# Shaping a minibinder against a SPOR domain-containing protein

A phenylalanine on a strand, with arginines on a helix close by, marks this site on a SPOR domain-containing protein from Gammaproteobacteria. All structures here are modelled, and each verdict rests on a prediction of the interface, not on a measured affinity.

Target sequence: MGPPEPPPALSVPSAGEAALPPPAPAPAPEPLQCFLLGPGTSATEINRWGAAIASAGVTQASVRMLDQEIVTGYRVTAPAPSRPDVTLGKLAAAGFEGFVTDKDGRGPQISLGLFQVRANAERLRTRLREQGYAATILPDREVRKTPWLEVQVSAKELRGAKAALATKIPGASPEWRECRRGAAGRE

Starting binder: MKTEERKEFLRELKEFIEELKKNPKIPKEEYEYLRRIYEKLKSGKNEENFDILLEQGSFLLKNLRKLR

Predicted structure:
């Protein structure tokens, strides 16, 4: 019975032409968070990751070469006793070779081997303990430069970037490490 | 592990020890240690520790080659 109301949103433009609102302030930019993606094996690989995530809107990306301590082996060692040649002789008779070193500045040590795999160092330590000789396993480390991709991303871009990387480079599985504040980013 | 692999490793190790004898960058203690590992492996007398000696010799040889 009553007249139909006009259609709602589409047919009700603002009647106040003379009172155009001021332009709304631009929305605040989404906060950006810093991540390091890596390590890569080359700058070429890192650049490929950057290209893959660019399709998700990630425009602030750069290659970083970072120092990284790499465990390169496991050393079985103990403090050298006052007569290390006597101890080494007994160990040699039991089938274990070693030598005295002061390589890391902790005073003289008997080194009983360097192993690539920790489990093999553990096997030696067990056999030494069976001979009554207590030894410690210490990692050998070296510092290497490894390439990483540093990115500044919003939460939306982060999700998109991970999806884009998985889609475009399906074998890539880099670590996504949060950047540290300024002092950690230096170097 | 296998007899042929063992023979080949021992040959490689012997050749490398001869090369290291002339290299002043190699610490004498590590050279002598590697040489004693070789002699024990060659002798065959330490079968119960053979796998350990083989790993020690193999990894040390690999690392010392980086110092050439």
């Amino acid at each position: 019975m009553g007249p139909p109301e006009p259609p709602p949103a589409l047919s009700v433009p603002s009647a106040g032409e003379a009172a155009l609102p001021p332009p709304a302030p631009a929305p605040a930019p989404e906060p950006l968070q810093c991540f390091l993606l890596g390590p890569g094996t080359s700058a070429t690989e890192i650049n490929r990751w950057g290209a893959a995530i660019a399709s998700a809107g990630v425009t602030q990306a750069s290659v970083r070469m970072l120092d990284q301590e790499i465990v390169t082996g496991y050393r079985v060692t103990a403090p050298a006793p006052s007569r290390p040649d006597v101890t080494l002789g007994k160990l040699a008779a039991a089938g274990f070779e070693g030598f005295v070193t002061d390589k890391d500045g902790r005073g003289p040590q008997i080194s009983l081997g360097l192993f690539q795999v920790r489990a093999n160092a553990e096997r030696l330590r067990t056999r030494l303990r069976e001979q009554g000789y207590a030894a410690t396993i210490l990692p050998d480390r070296e510092v290497r430069k490894t390439p990483w991709l540093e990115v500044q991303v919003s939460a939306k871009e982060l999700r998109g970037a991970k999806a884009a990387l998985a889609t475009k480079i399906p074998g890539a599985s880099p670590e996504w490490r949060e950047c540290r504040r300024g002092a950690a980013g230096r170097e | 592990m296998k007899t042929e692999e063992r023979k080949e490793f021992l040959r490689e190790l012997k050749e490398f020890i001869e090369e290291l004898k002339k290299n002043p960058k190699i610490p004498k203690e590590e050279y002598e240690y590697l040489r004693r590992i070789y002699e024990k492996l060659k002798s065959g007398k330490n079968e119960e520790n053979f796998d350990i000696l083989l790993e020690q010799g193999s990894f040390l040889l690999k690392n010392l080659r980086k110092l050439r």

The binder has 68 residues, so every higher residue number belongs to the target. Its second helix faces target Glu97 and Phe99, and its third crosses Phe115. Each design is made from, and compared with, the template, meaning the best design so far.

## I37K and N46T

Q: Binder Ile37, in helix 2, rests against target Glu97, while loop residue Asn46 grazes Gly95. What do I37K and N46T do together?

A: The pair is computed to be strongly unfavorable, and the model cannot place the binder with confidence. Lysine might seem a natural partner for Glu97, but its effect cannot be separated from the threonine's.

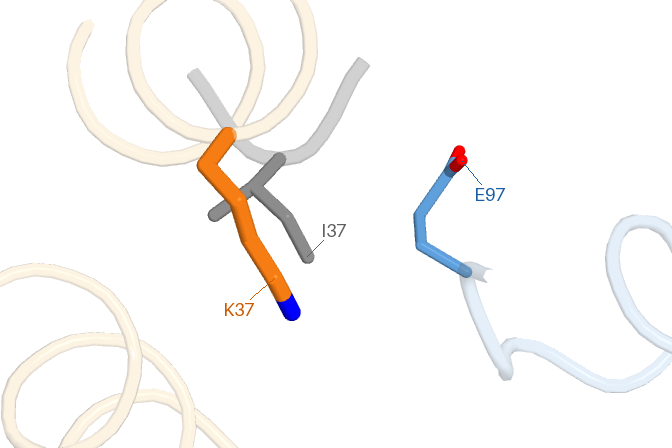
I37K near Glu97, with the old side chain in gray, the new one in orange and target residues in blue. Dashes in these pictures mark polar contacts in a single prediction; the text counts only contacts that most of the models share.

## Q56D

Q: In helix 3, binder Gln56 touches target Gly113 and Phe115 and hydrogen-bonds to the Leu112 backbone. How does Q56D fare?

A: This design is more likely to bind, by the model, and becomes the template. Asp56 keeps the Phe115 contact and hydrogen-bonds to Asn120 and the backbone of Gln116 and Val117, although some hydrogen bonds elsewhere disappear. A shorter side chain may sit more easily beside Phe115.

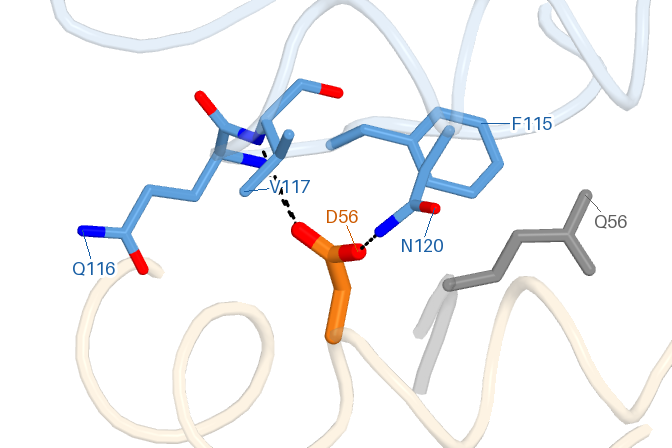
Q56D with target Phe115, Gln116, Val117 and Asn120, the old binder overlaid on the new pose.

## K40F

Q: Binder Lys40 lies against target Glu97 and forms a salt bridge with it. What follows from K40F?

A: The substitution is computed to be highly unfavorable, leaving no reliable pose. Phenylalanine cannot pair with a carboxylate, so the missing positive charge is a likely cause, perhaps along with the ring's bulk.

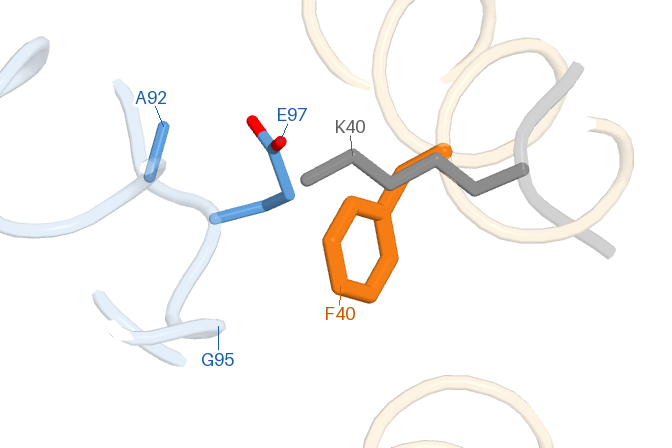
K40F beside target Ala92, Gly95 and Glu97.

## N49L

Q: Binder Asn49 hydrogen-bonds to the backbone of target Gly95 and touches Phe96. How does the model judge N49L?

A: It finds binding far less likely and settles on no trustworthy arrangement. Leucine is similar in size but lacks the amide, which suggests that this target loop needs a hydrogen-bonding partner.

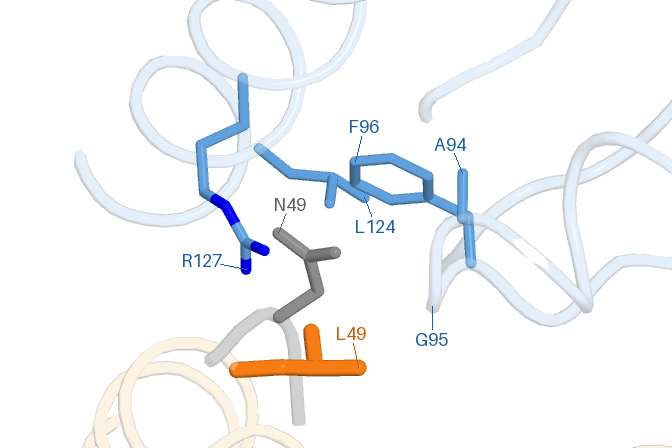
N49L among target Ala94, Gly95, Phe96, Leu124 and Arg127.

## I52E

Q: Binder Ile52 nestles among target Phe115, Asn120, Arg123, Leu124 and Arg127. What happens with I52E?

A: By the model, the design is much less likely to bind, and its position on the target is uncertain. Despite the nearby arginines, pressing a charge against Phe115 and Leu124 probably costs more than any salt bridge could repay.

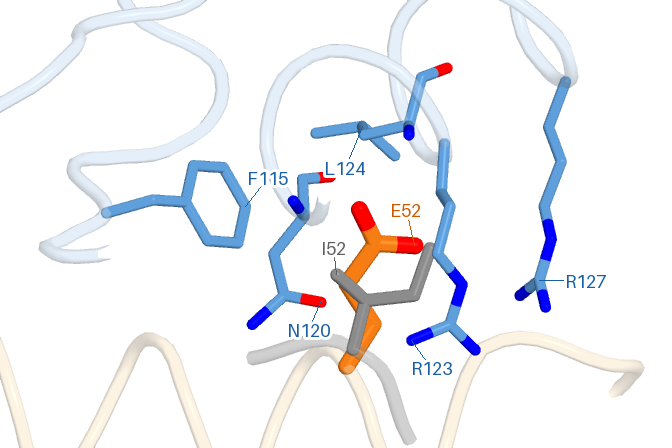
I52E overlaid on the earlier pose, with target Phe115, Asn120, Arg123, Leu124 and Arg127.

## E29L

Q: Binder Glu29 leans on the ring of target Phe99. What is the effect of E29L?

A: The change is computed to be unfavorable. Leu29 still meets Phe99, and although some contacts appear elsewhere, binder Asp56 loses its hydrogen bonds to the target backbone. Leucine ordinarily suits an aromatic neighbor, so the local contacts do not explain the result.

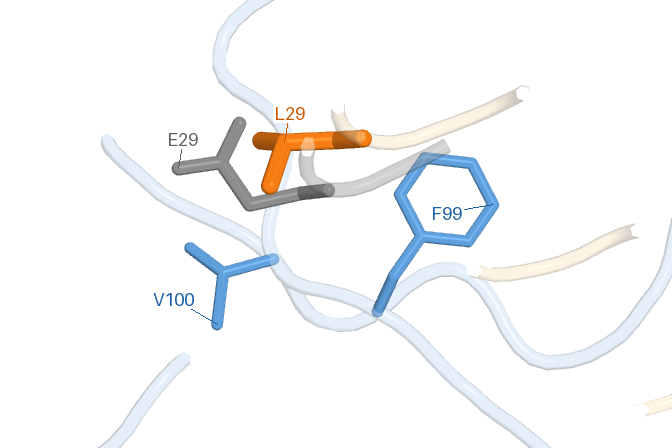
E29L next to target Phe99 and Val100.

## L67H

Q: Near the binder's C-terminus, Leu67 only brushes target Glu142. What comes of L67H?

A: The design is about as likely to bind as the template, by the model, and is not carried forward. His67 touches and hydrogen-bonds to target Arg144, but binder Phe59 loses contact with Leu114 and Phe115, and Arg36 fits less closely against Glu97. The gains and losses may cancel.

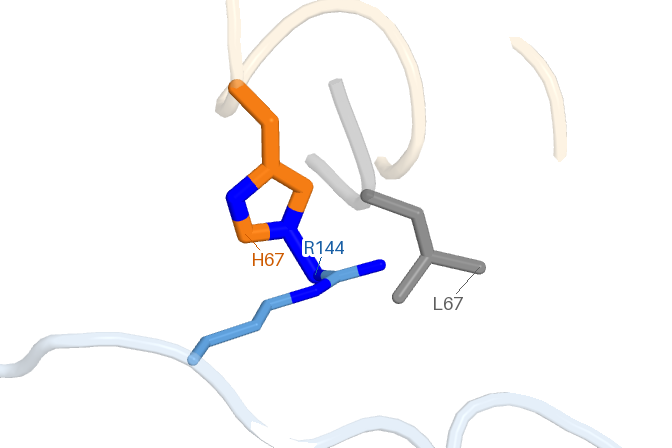
L67H and target Arg144, with the old binder overlaid on the new pose.

## E55R

Q: Binder Glu55 forms a salt bridge with target Arg123. How does E55R turn out?

A: Reversing this charge is computed to be very unfavorable. Arg55 puts a positive charge close to Arg123, and binder Asp51 also loses its bridge to that arginine. Repulsion is the likely explanation.

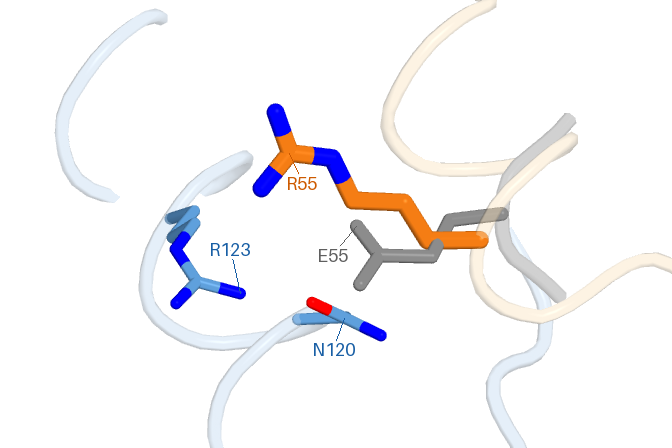
E55R facing target Asn120 and Arg123.

## I52M and D56A

Q: Binder Ile52 occupies the patch around target Phe115 and Leu124. Asp56 touches Phe115 and hydrogen-bonds to Gln116, Val117 and Asn120. What do I52M and D56A yield?

A: Together they are computed to be favorable, and both enter the template. Met52 contacts Phe115, Arg123, Leu124 and Arg127, while Ala56 keeps only Phe115. Elsewhere, binder Glu30 gains a salt bridge with Lys103, and Leu53 reaches Glu97. Flexible methionine and small alanine may fit this surface better, though neither can be credited alone. The aspartate's hydrogen bonds appear dispensable in this combination.

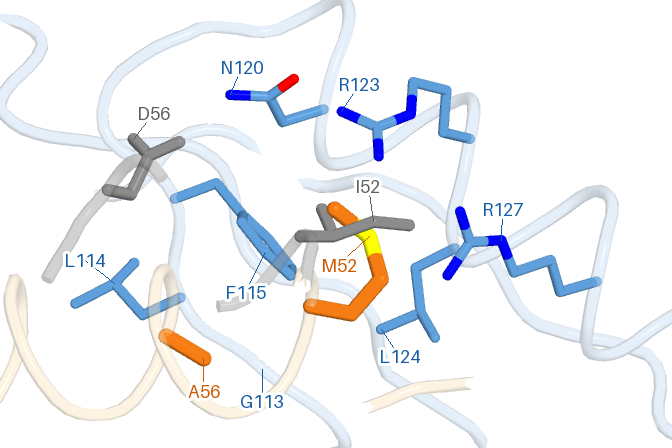
I52M and D56A with target Gly113, Leu114, Phe115, Asn120, Arg123, Leu124 and Arg127.

## F59Y

Q: The ring of binder Phe59 lies over target Gly73, Leu114, Phe115 and Gln116. What does F59Y do?

A: Binding becomes far less likely, by the model. Tyr59 keeps those neighbors and adds a hydrogen bond to the Thr72 backbone. However, binder Met52 leaves Phe115, and the Asp51–Arg127 and Glu55–Arg123 salt bridges break. Accommodating the hydroxyl may shift helix 3.

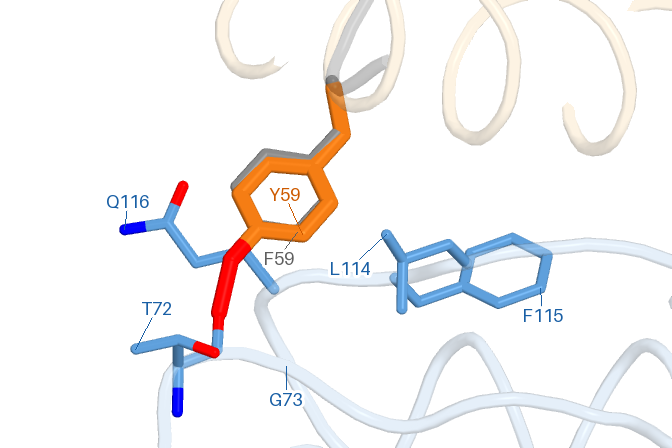
F59Y with target Thr72, Gly73, Leu114, Phe115 and Gln116.

## I37V

Q: Binder Ile37 still rests against target Glu97. How does I37V compare?

A: The model rates this design more likely to bind, making it the template. Val37 keeps the contact, and the backbone of binder Glu48 regains a hydrogen bond to Arg127, while Glu55 loses its polar links to Asn120 and Arg123. A smaller side chain may let the helices settle better, but the contacts give no clear reason.

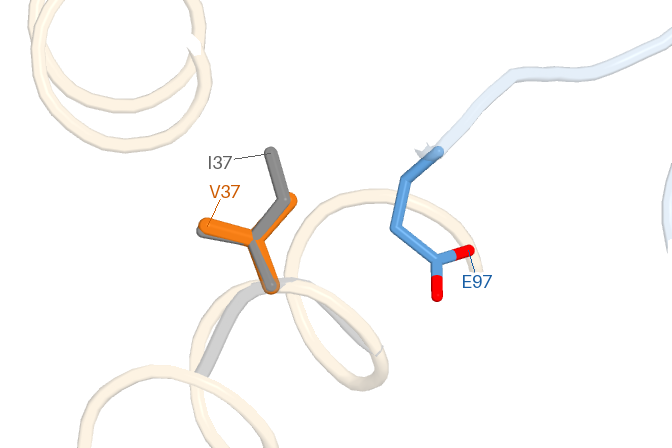
I37V against target Glu97.

## E29R and E48D

Q: Binder Glu29 touches target Phe99, and Glu48 hydrogen-bonds to Arg127 through its own backbone. What results from E29R with E48D?

A: The combination is computed to be unfavorable. Arg29 keeps Phe99, reaches Val100 and hydrogen-bonds to its backbone, while Asp48 preserves the link to Arg127. These contacts do not account for the decline, and either substitution could be responsible.

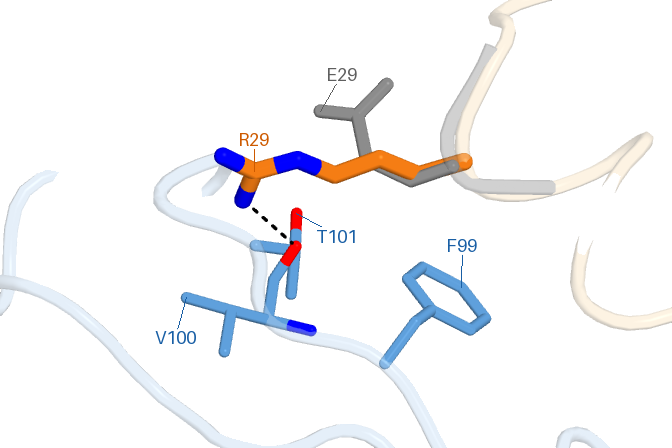
E29R near target Phe99, Val100 and Thr101.

## D51E

Q: Binder Asp51 makes salt bridges with target Arg123 and Arg127. Where does D51E lead?

A: It leads to a design less likely to bind, by the model. Glu51 forms neither bridge and only skims Arg123. The charge is unchanged, so the extra methylene probably carries the carboxylate out of position.

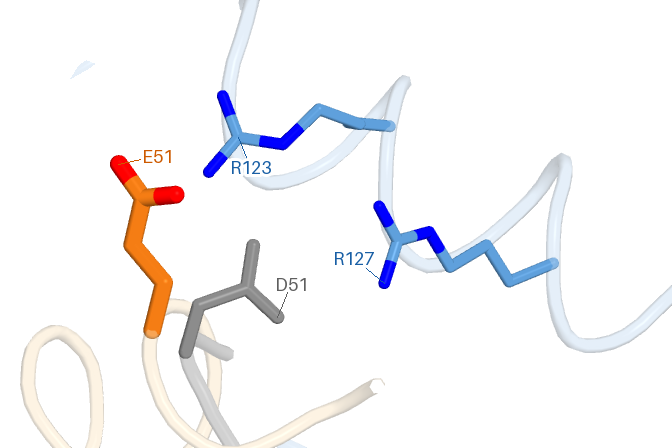
D51E beside target Arg123 and Arg127.

## L53Q

Q: Binder Leu53 sits against target Phe96 and Glu97. How is L53Q rated?

A: Glutamine here is computed to be unfavorable. It stays against Glu97 and hydrogen-bonds to the Gly95 backbone, but gives up Phe96. The new bond probably fails to replace leucine's snug nonpolar fit.

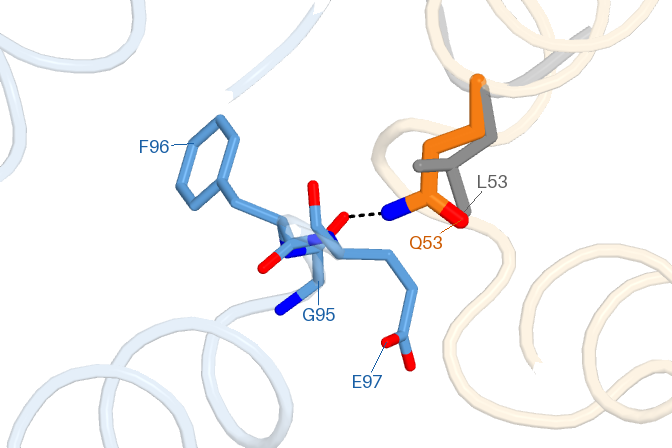
L53Q with target Gly95, Phe96 and Glu97.

## L53Y

Q: Starting again from binder Leu53, with its contacts to target Phe96 and Glu97, what does L53Y bring?

A: By the model, this design is much less likely to bind. Tyr53 keeps both neighbors and hydrogen-bonds to the Glu97 backbone. Other hydrogen bonds rearrange, with binder Lys40 releasing Ala92, and Asp51 loses its bridge to Arg127. The ring may be too bulky for a space that suits leucine.

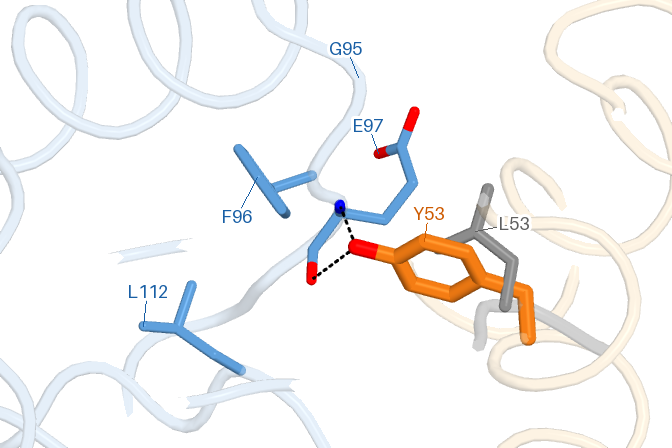
L53Y with target Gly95, Phe96, Glu97 and Leu112.

## The resulting binder

The best design carries I37V, I52M and Q56A, the last reached by way of aspartate. By the model, it is far more likely to bind than the starting design, and its interface is predicted with confidence.

Final binder: MKTEERKEFLRELKEFIEELKKNPKIPKEEYEYLRRVYEKLKSGKNEENFDMLLEAGSFLLKNLRKLR

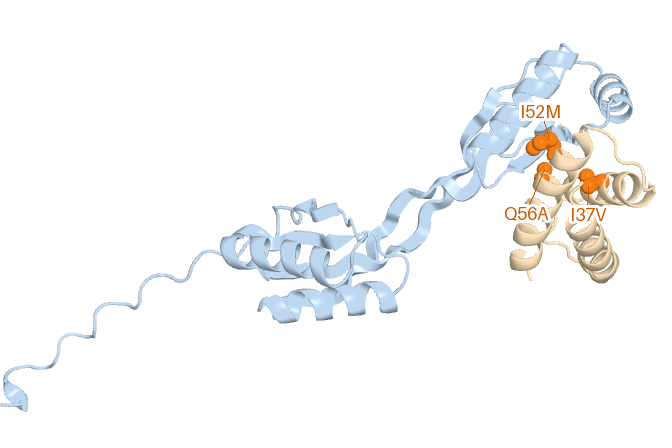
The final complex, with the target in pale blue, the binder in pale orange and the side chains that differ from the start as orange spheres.

## What this target wants

Around target Phe115, the predictions favor nonpolar binder side chains: methionine at 52 together with alanine at 56, and phenylalanine at 59. Beside Arg123 and Arg127, they favor a short acid, Asp51, and glutamate over arginine at 55.

Along the target loop from Gly95 to Glu97, they favor Lys40 for its salt bridge, Asn49 for backbone hydrogen bonding, and modest aliphatic residues at 37 and 53. Binder Glu29, Glu30, Tyr33 and Arg36 cover the stretch from Glu97 to Phe99, though only Glu29 is varied here.

The predictions argue against an acid at 52, a positive charge at 55, nonpolar replacements at 40 or 49, and tyrosine at 53 or 59. An added hydrogen bond is not enough to make a design better, especially when existing packing or salt bridges are lost along the way.